Side-chain substitutions in a minibinder against an FMN-binding protein

A glycine in a loop, with an aspartate close by on either side, leaves a stretch of backbone open to approach on the pyridoxamine 5'-phosphate oxidase-related FMN-binding protein from Actinomycetes. A 72-residue minibinder meets this part of the target with its first helix, its first strand and a loop. All structures and binding verdicts here are computed predictions about the interface, untested by experiment.

Target sequence: MKLDSAGLQVLFPQECMALLATAPIGRIVFTDRALPAVQPVNFVLDGTDIVIRTTVGSKLAAATRRTIVAFEADDFDPQGRTGWSVTVVGHARAVDDPQEAARLAGLPLMPWAPGERDHFIVIEAEQVSGRRITGS

Starting binder sequence: GPMTEHERRLAVAAVYFASAEAAIERRGEGEWEAVLTHFNARPPFVVLRNVRTGEEVVVEFPLAELEREAAQ

Predicted starting complex, target first:
């Protein structure tokens, strides 16, 4: 078991991606007009990609066109004081190809708002890291 | 029942990460780390870096082999 300098268990990338698959929401960290921004999002994994369904013209959609972002998800059990956190760093892109958008629309990912056009953001998992918080 | 495309891609991705971890382990525990993952490349690959020297190597994982293993 590998520990970091704070004593948290360092997770292997395989376990990180498996944990991400269990989380219904995460947070995308991006730059908006030279300032850091953090936004909660629904997401799903597609292979190793993180897929976010959003609206055309959103602040998020505008800020994530071919940029490096971070994505974080976690789950913490306050009763046992245990949990995990996973961070992915990679390039985010907007999905402009209609065939790709149609395929992504078939993923088990709820639209952010009913009745609006689907817009997808894809984050490639280029750097994957995670930590486990144990109660011992 | 037959797997959906989504389920198949997740299974193949799981095999990809397991294979990358095994490649690190074969090189000696703690001696190498993955610094870049590219599952969508064809072939899929990772970049490993030696933690002591900074040397980098590319390890490829032919997609057909990943798919075959994921189907087992």

Every substitution is in the binder. Each step is compared with the baseline, the best design so far.

Q: Which prediction fits p.His6Arg with p.Thr37Ser: beneficial, detrimental or neutral?

A: Strongly detrimental. In the baseline, binder His6 rests against target Leu107 and Pro108, while binder Thr37 hydrogen-bonds to the target backbone at Ala125 and Glu126. The variant cannot be placed reliably, so either the longer, charged arginine or the lost threonine methyl could be responsible.

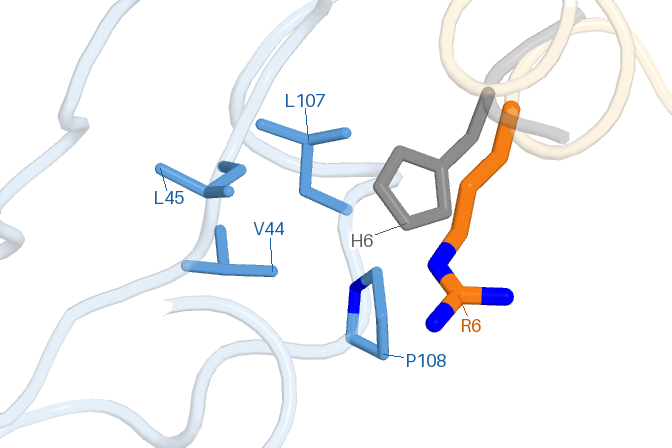
p.His6Arg laid onto the baseline pose, with the old side chain gray, the new one orange, and target Val44, Leu45, Leu107 and Pro108 blue. These views use one predicted model apiece and draw its polar contacts as dashes; the text follows the consensus of the predictions, so the two can differ.

Q: Would dropping p.Phe17Leu from the panel mean missing a better binder?

A: Not on this baseline; predicted binding declines sharply. Phe17, in the binder's first helix, covers target Pro13, Gln14, Met17 and Thr48. Leucine is also nonpolar, though smaller, yet no dependable complex emerges, and the contacts do not explain why.

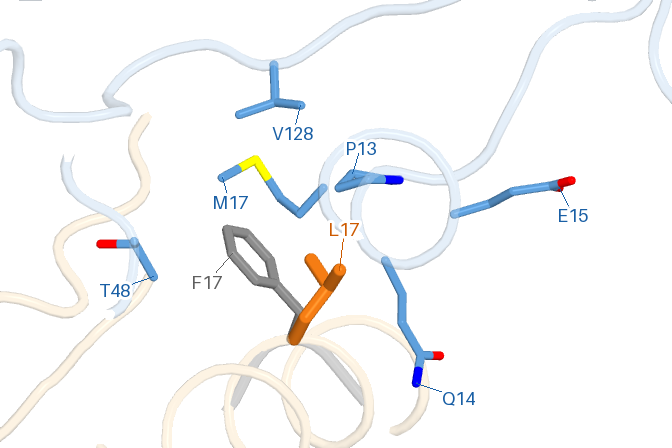
p.Phe17Leu overlaid on the baseline pose near target Pro13, Gln14, Met17 and Thr48.

Q: Is the p.Phe39Leu variant predicted to bind worse than the baseline?

A: Yes, worse. The binder's loop residue Phe39 lies against target Thr48, and with leucine the binding mode is uncertain. A flat ring may cover that target loop better than a branched chain.

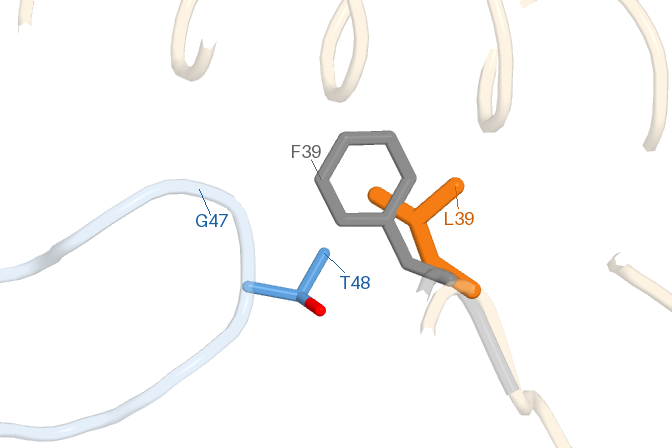
p.Phe39Leu beside target Gly47 and Thr48.

Q: Would p.Glu5Phe with p.Glu21Phe tighten or loosen the modelled grip on the target?

A: Loosen it greatly. On the binder's helix, Glu5 grazes target Arg103 and Glu21 leans on target Phe12. The variant finds no convincing position. Both substitutions trade a charge for a bulky ring, and this step cannot separate their effects.

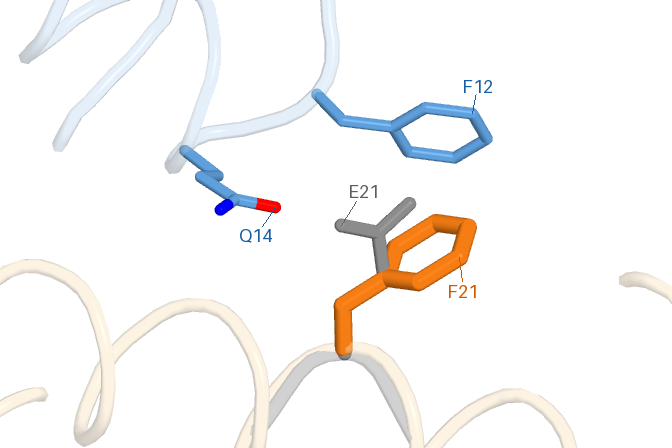
p.Glu21Phe overlaid on the baseline pose near target Phe12 and Gln14.

Q: Were the binder to carry p.His6Leu, how would it be expected to fare?

A: Likely far worse than the baseline. Leucine looks suited to target Leu107 and Pro108, which binder His6 touches, but gives no trustworthy complex. Histidine's flat shape or polar nitrogens may matter more here than hydrophobicity.

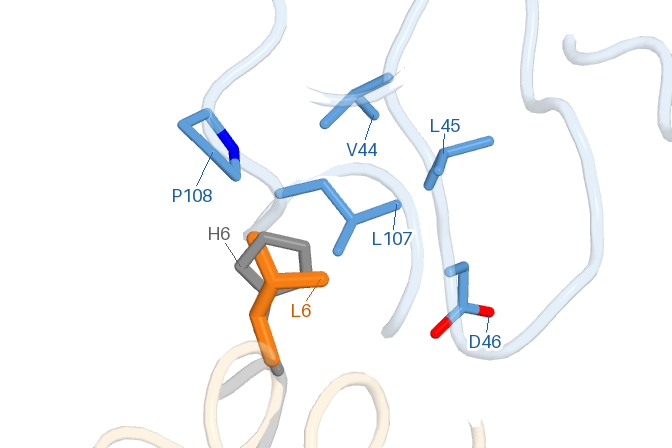
p.His6Leu overlaid on the baseline pose near target Asp46, Leu107 and Pro108.

Q: Is p.Leu10Gln with p.His38Arg predicted to be beneficial, detrimental or neutral?

A: Strongly beneficial, and both enter the baseline. Binder Leu10 touches target Leu45, whereas Gln10 lies against target Asp46 and hydrogen-bonds to the backbone of target Gly47. On the binder's strand, His38 only skims target Glu124 and Glu126; Arg38 packs against both and forms a salt bridge with Glu124.

Binder His6 and Arg9 also gain hydrogen bonds to target Asp46, and Arg9 pairs with target Asp49. Hydrogen-bond donors and positive charge plausibly suit this acidic surface, though neither substitution can take sole credit.

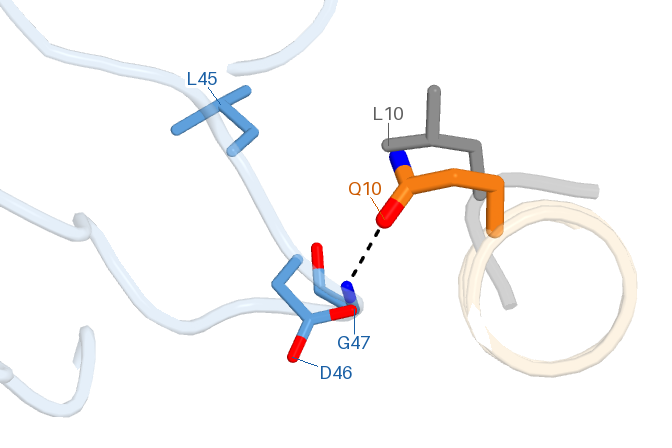
p.Leu10Gln beside target Leu45, Asp46 and Gly47.

Q: On this baseline, would dropping p.Phe17Leu mean missing a better binder?

A: Yes; it is predicted to bind better, and it joins the baseline. Binder Leu17 keeps the ring's contacts with target Pro13, Gln14, Met17 and Thr48. Binder Gln10 and Phe39 now reach target Gly47, and binder Glu33 forms a salt bridge with target Lys2. The same substitution does badly in the starting design, so the smaller side chain may help only once the polar contacts hold the binder in place.

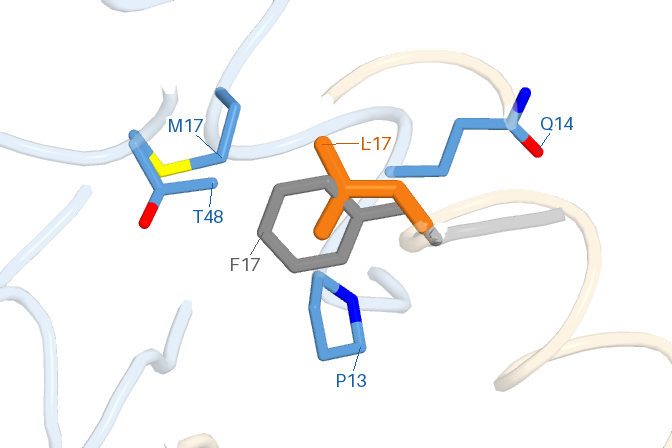
p.Phe17Leu among target Pro13, Gln14, Met17 and Thr48.

Q: Is predicted binding worse than the baseline's with p.Leu17Trp and p.Asn40Ser?

A: Yes, worse. Binder Trp17 keeps leucine's partners and adds target Ala125 and Val128, while the hydrogen bond from binder position 40 moves from target Asp49 to Glu124. Binder Gln10 and Phe39 lose their packing against target Gly47. The large indole may prop the binder off that loop, although the serine could also contribute.

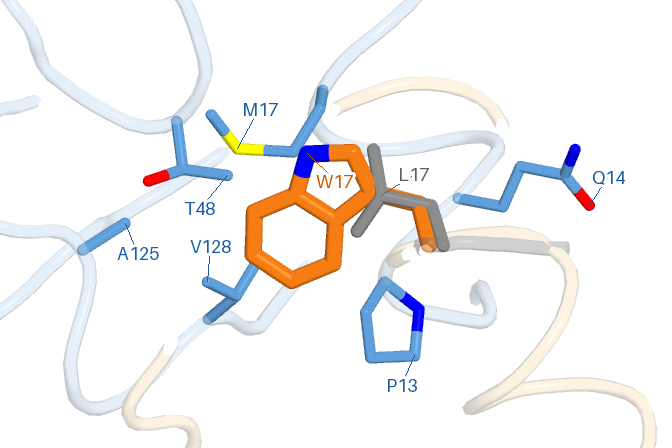
p.Leu17Trp among target Pro13, Gln14, Met17, Thr48, Ala125 and Val128.

Q: Would p.Ala34Val with p.Asn40Glu tighten or loosen the predicted grip?

A: Loosen it greatly. On the binder's strand, Val34 presses on target Pro13, which alanine hardly reaches. But binder Glu40 replaces a hydrogen bond to target Asp49 with a nearby like charge, and binder His6 loses hold of target Asp46. Repulsion is a plausible cause, though it is not isolated here.

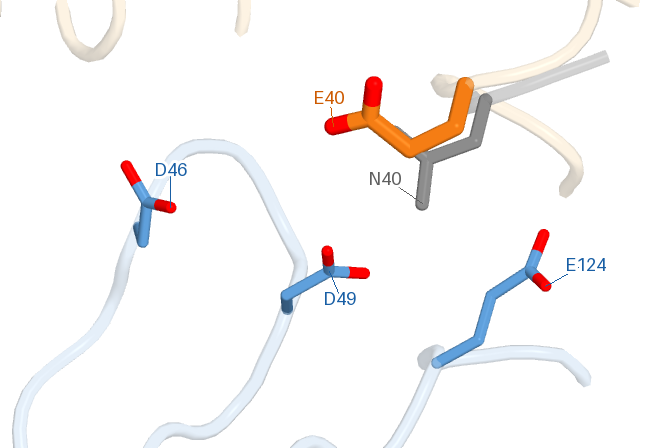
p.Asn40Glu near target Asp46, Asp49 and Glu124.

Q: Were the binder to carry p.His6Leu and p.Asn40Lys, how would it compare with the baseline?

A: It is predicted to fare far worse. Binder His6 and Asn40 hydrogen-bond to target Asp46 and Asp49 respectively, and the variant has no reliable placement. Leucine cannot make histidine's bond and already does badly alone, so this says little about lysine.

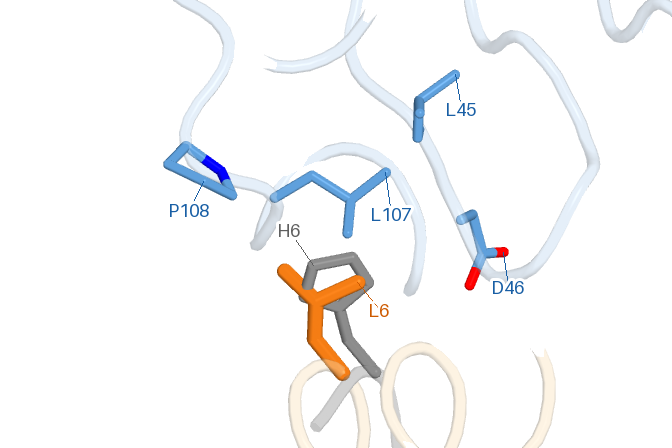
p.His6Leu near target Leu45, Asp46, Leu107 and Pro108.

Q: Which prediction fits p.Leu17Glu with p.Arg38Val: beneficial, detrimental or neutral?

A: Strongly detrimental. No credible complex forms in the model. Binder Glu17 would bring a charge to the largely nonpolar patch around target Pro13 and Met17, and binder Val38 cannot keep the salt bridge to target Glu124. Either could be costly.

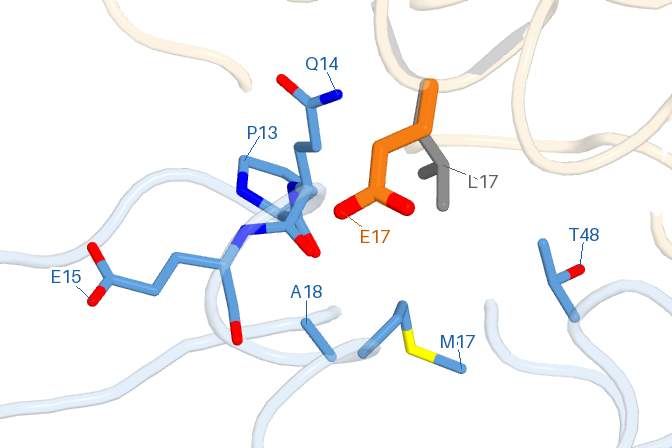
p.Leu17Glu overlaid on the baseline pose near target Pro13, Gln14, Met17 and Thr48.

Q: Would leaving out p.Glu21Tyr mean missing a better binder?

A: No; predicted binding falls steeply. Binder Glu21 lies against target Phe12, a seemingly natural partner for another ring, yet the tyrosine variant has no well-defined position. Together with the earlier phenylalanine, this suggests that rings fit poorly here.

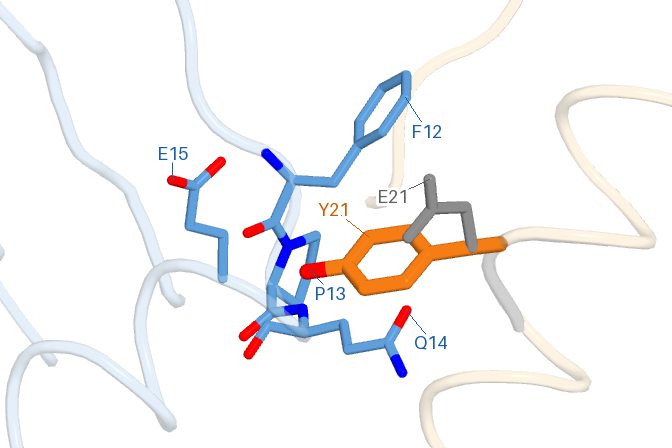
p.Glu21Tyr overlaid on the baseline pose near target Phe12, Pro13, Gln14 and Glu15.

Q: Is the variant with p.Glu21Arg and p.Leu36Ile predicted to bind worse than the baseline?

A: No, better, and it becomes the baseline. Binder Arg21 stays against target Phe12 and adds a hydrogen bond to target Gln14. Binder Ile36 only brushes target Glu126, where leucine packs, and Gln127. Binder Thr37 gains contact with target Pro13 and gives up a hydrogen bond to target Glu126, though their backbones stay paired. Arginine's flexible stem and donor tip offer a likely explanation, but neither substitution is tested alone.

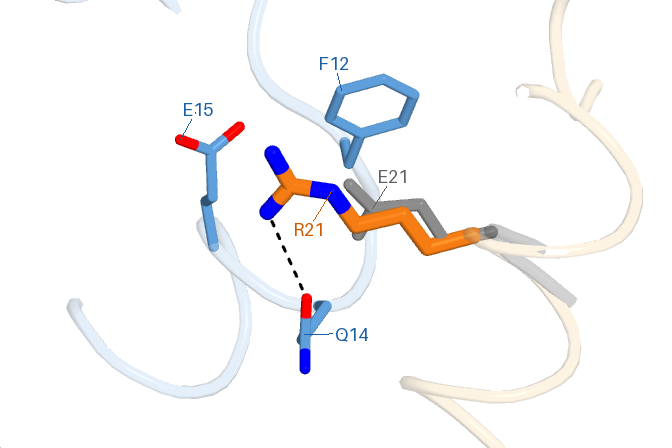
p.Glu21Arg beside target Phe12, Gln14 and Glu15.

Q: Would p.Leu17Phe tighten or loosen the modelled grip?

A: Loosen it. Both side chains touch target Pro13, Gln14, Met17 and Thr48. With the ring, however, binder Arg9 and Gln10 stop packing against target Gly47, and binder Thr37 leaves target Pro13. As with tryptophan, extra bulk seems to cost close contact elsewhere.

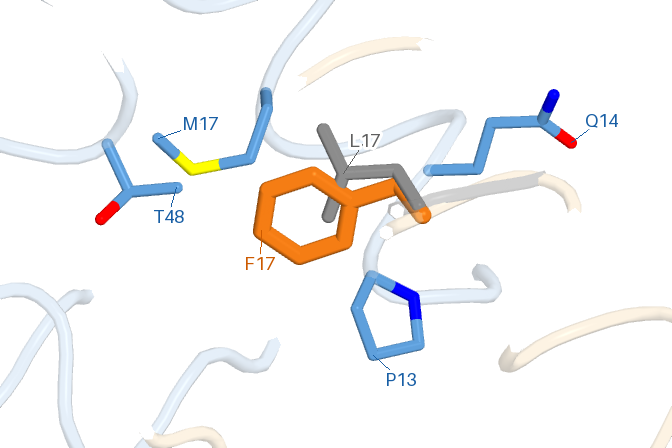
p.Leu17Phe among target Pro13, Gln14, Met17 and Thr48.

Q: Were the binder to carry p.Leu17Val and p.Arg21Glu, how would it be expected to fare?

A: Likely far worse than the baseline. Binder Val17 falls short of target Thr48, and binder Glu21 lacks the hydrogen bond to target Gln14. Farther off, binder His6 loses its bond to target Asp46 and binder Ile24 parts from target Phe12. Shorter reach at either substituted position may contribute.

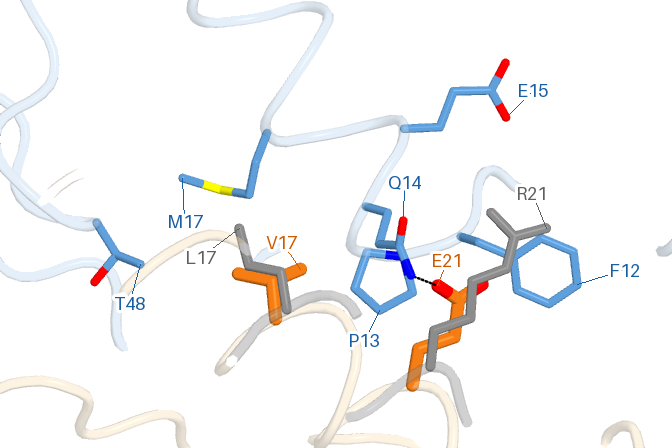
p.Leu17Val and p.Arg21Glu near target Phe12, Pro13, Gln14, Met17 and Thr48.

Q: Is p.Glu5Phe predicted to be beneficial, detrimental or neutral?

A: Strongly detrimental. Binder Glu5 rests against target Arg103, and with phenylalanine the complex is poorly defined. Although no salt bridge is modelled there, the negative charge may ease the closeness of binder Arg9 to that target arginine.

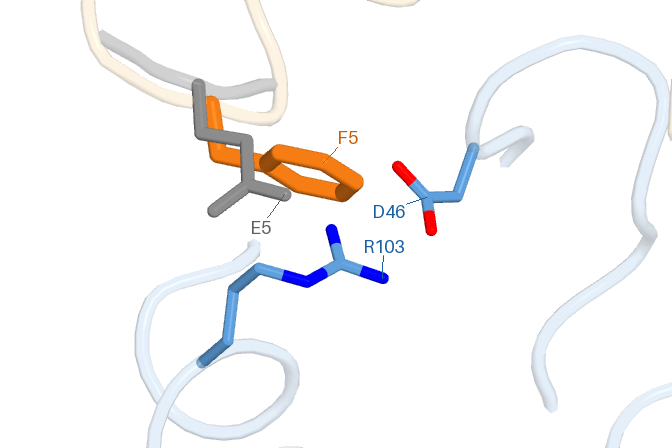
p.Glu5Phe overlaid on the baseline pose near target Asp46 and Arg103.

Q: Would dropping the pair p.Arg9Lys and p.Ile24Tyr mean missing a better binder?

A: No; predicted binding declines sharply. Binder Arg9 forms salt bridges with target Asp46 and Asp49 and bonds to the Asp46 backbone, while binder Ile24 sits against target Phe12. The variant cannot be positioned with confidence. Lysine keeps the charge but may not span that network, and tyrosine may crowd the target ring.

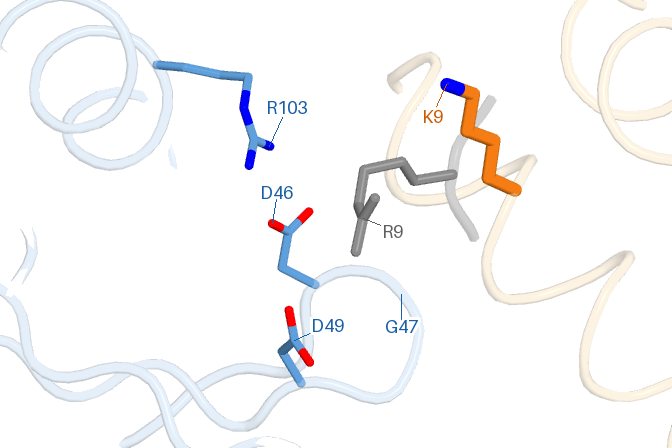
p.Arg9Lys overlaid on the baseline pose near target Asp46, Gly47, Asp49 and Arg103.

Q: Is the p.Leu17Ser variant expected to bind worse than the baseline?

A: Yes, far worse. No dependable binding mode remains. Serine is probably too small and polar to replace leucine against target Pro13, Gln14, Met17 and Thr48.

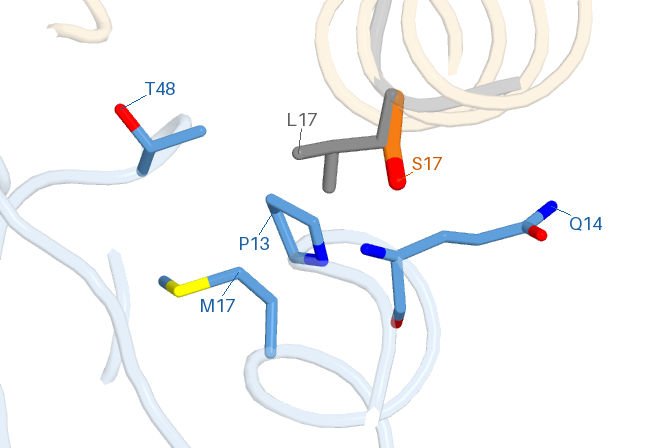
p.Leu17Ser overlaid on the baseline pose near target Pro13, Gln14, Met17 and Thr48.

Q: Would p.Gln10His with p.Val35Leu tighten or loosen the predicted grip?

A: Loosen it greatly. Binder Gln10 hydrogen-bonds to the backbone of target Gly47, whereas binder Val35 only grazes target Glu126 and Gln127. The variant's placement is unresolved. A rigid histidine may miss that bond, or leucine may suit the binder's strand less well than valine.

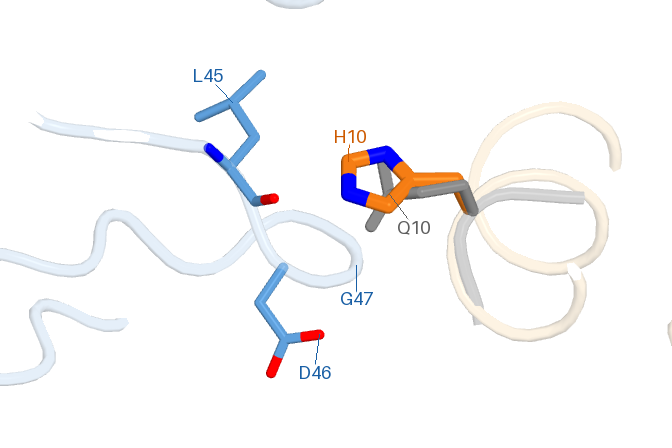
p.Gln10His overlaid on the baseline pose near target Leu45, Asp46 and Gly47.

The best design of the series carries p.Leu10Gln, p.Phe17Leu, p.Glu21Arg, p.Leu36Ile and p.His38Arg. It is predicted to bind far better than the start, with a confidently modelled interface.

Final binder sequence: GPMTEHERRQAVAAVYLASARAAIERRGEGEWEAVITRFNARPPFVVLRNVRTGEEVVVEFPLAELEREAAQ

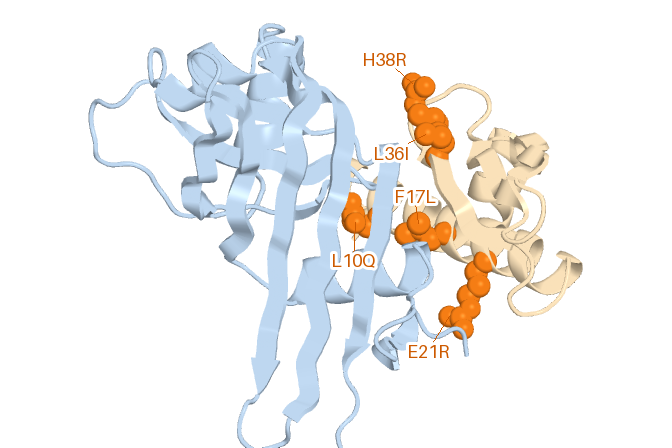
The whole final complex, with the target pale blue, the binder pale orange and the side chains that differ from the start as orange spheres.

The predictions favor a binder that meets the target's acidic turn, Asp46 to Asp49, with hydrogen bonds and positive charge. Binder His6, Arg9, Gln10 and Asn40 supply these, while binder Phe39 lays a ring against target Gly47 and Thr48. With that network present, binder position 17 does best with leucine, a medium-sized nonpolar side chain that spans target Pro13, Met17 and Thr48.

Around this core, the favored design sets binder Arg21 and Ile24 against target Phe12, binder Glu5 beside target Arg103, and binder Thr37 along the target backbone at Ala125 and Glu126. Binder Arg38 packs against target Glu126, although its earlier salt bridge is absent from the final model.

The predictions disfavor leucine at binder positions 6 and 39, aromatic rings at 5 and 21, and small polar or oversized side chains at 17. On the weaker evidence of paired substitutions, they also argue against a negative charge at binder position 17 or 40, and against replacing binder Arg9 or Gln10.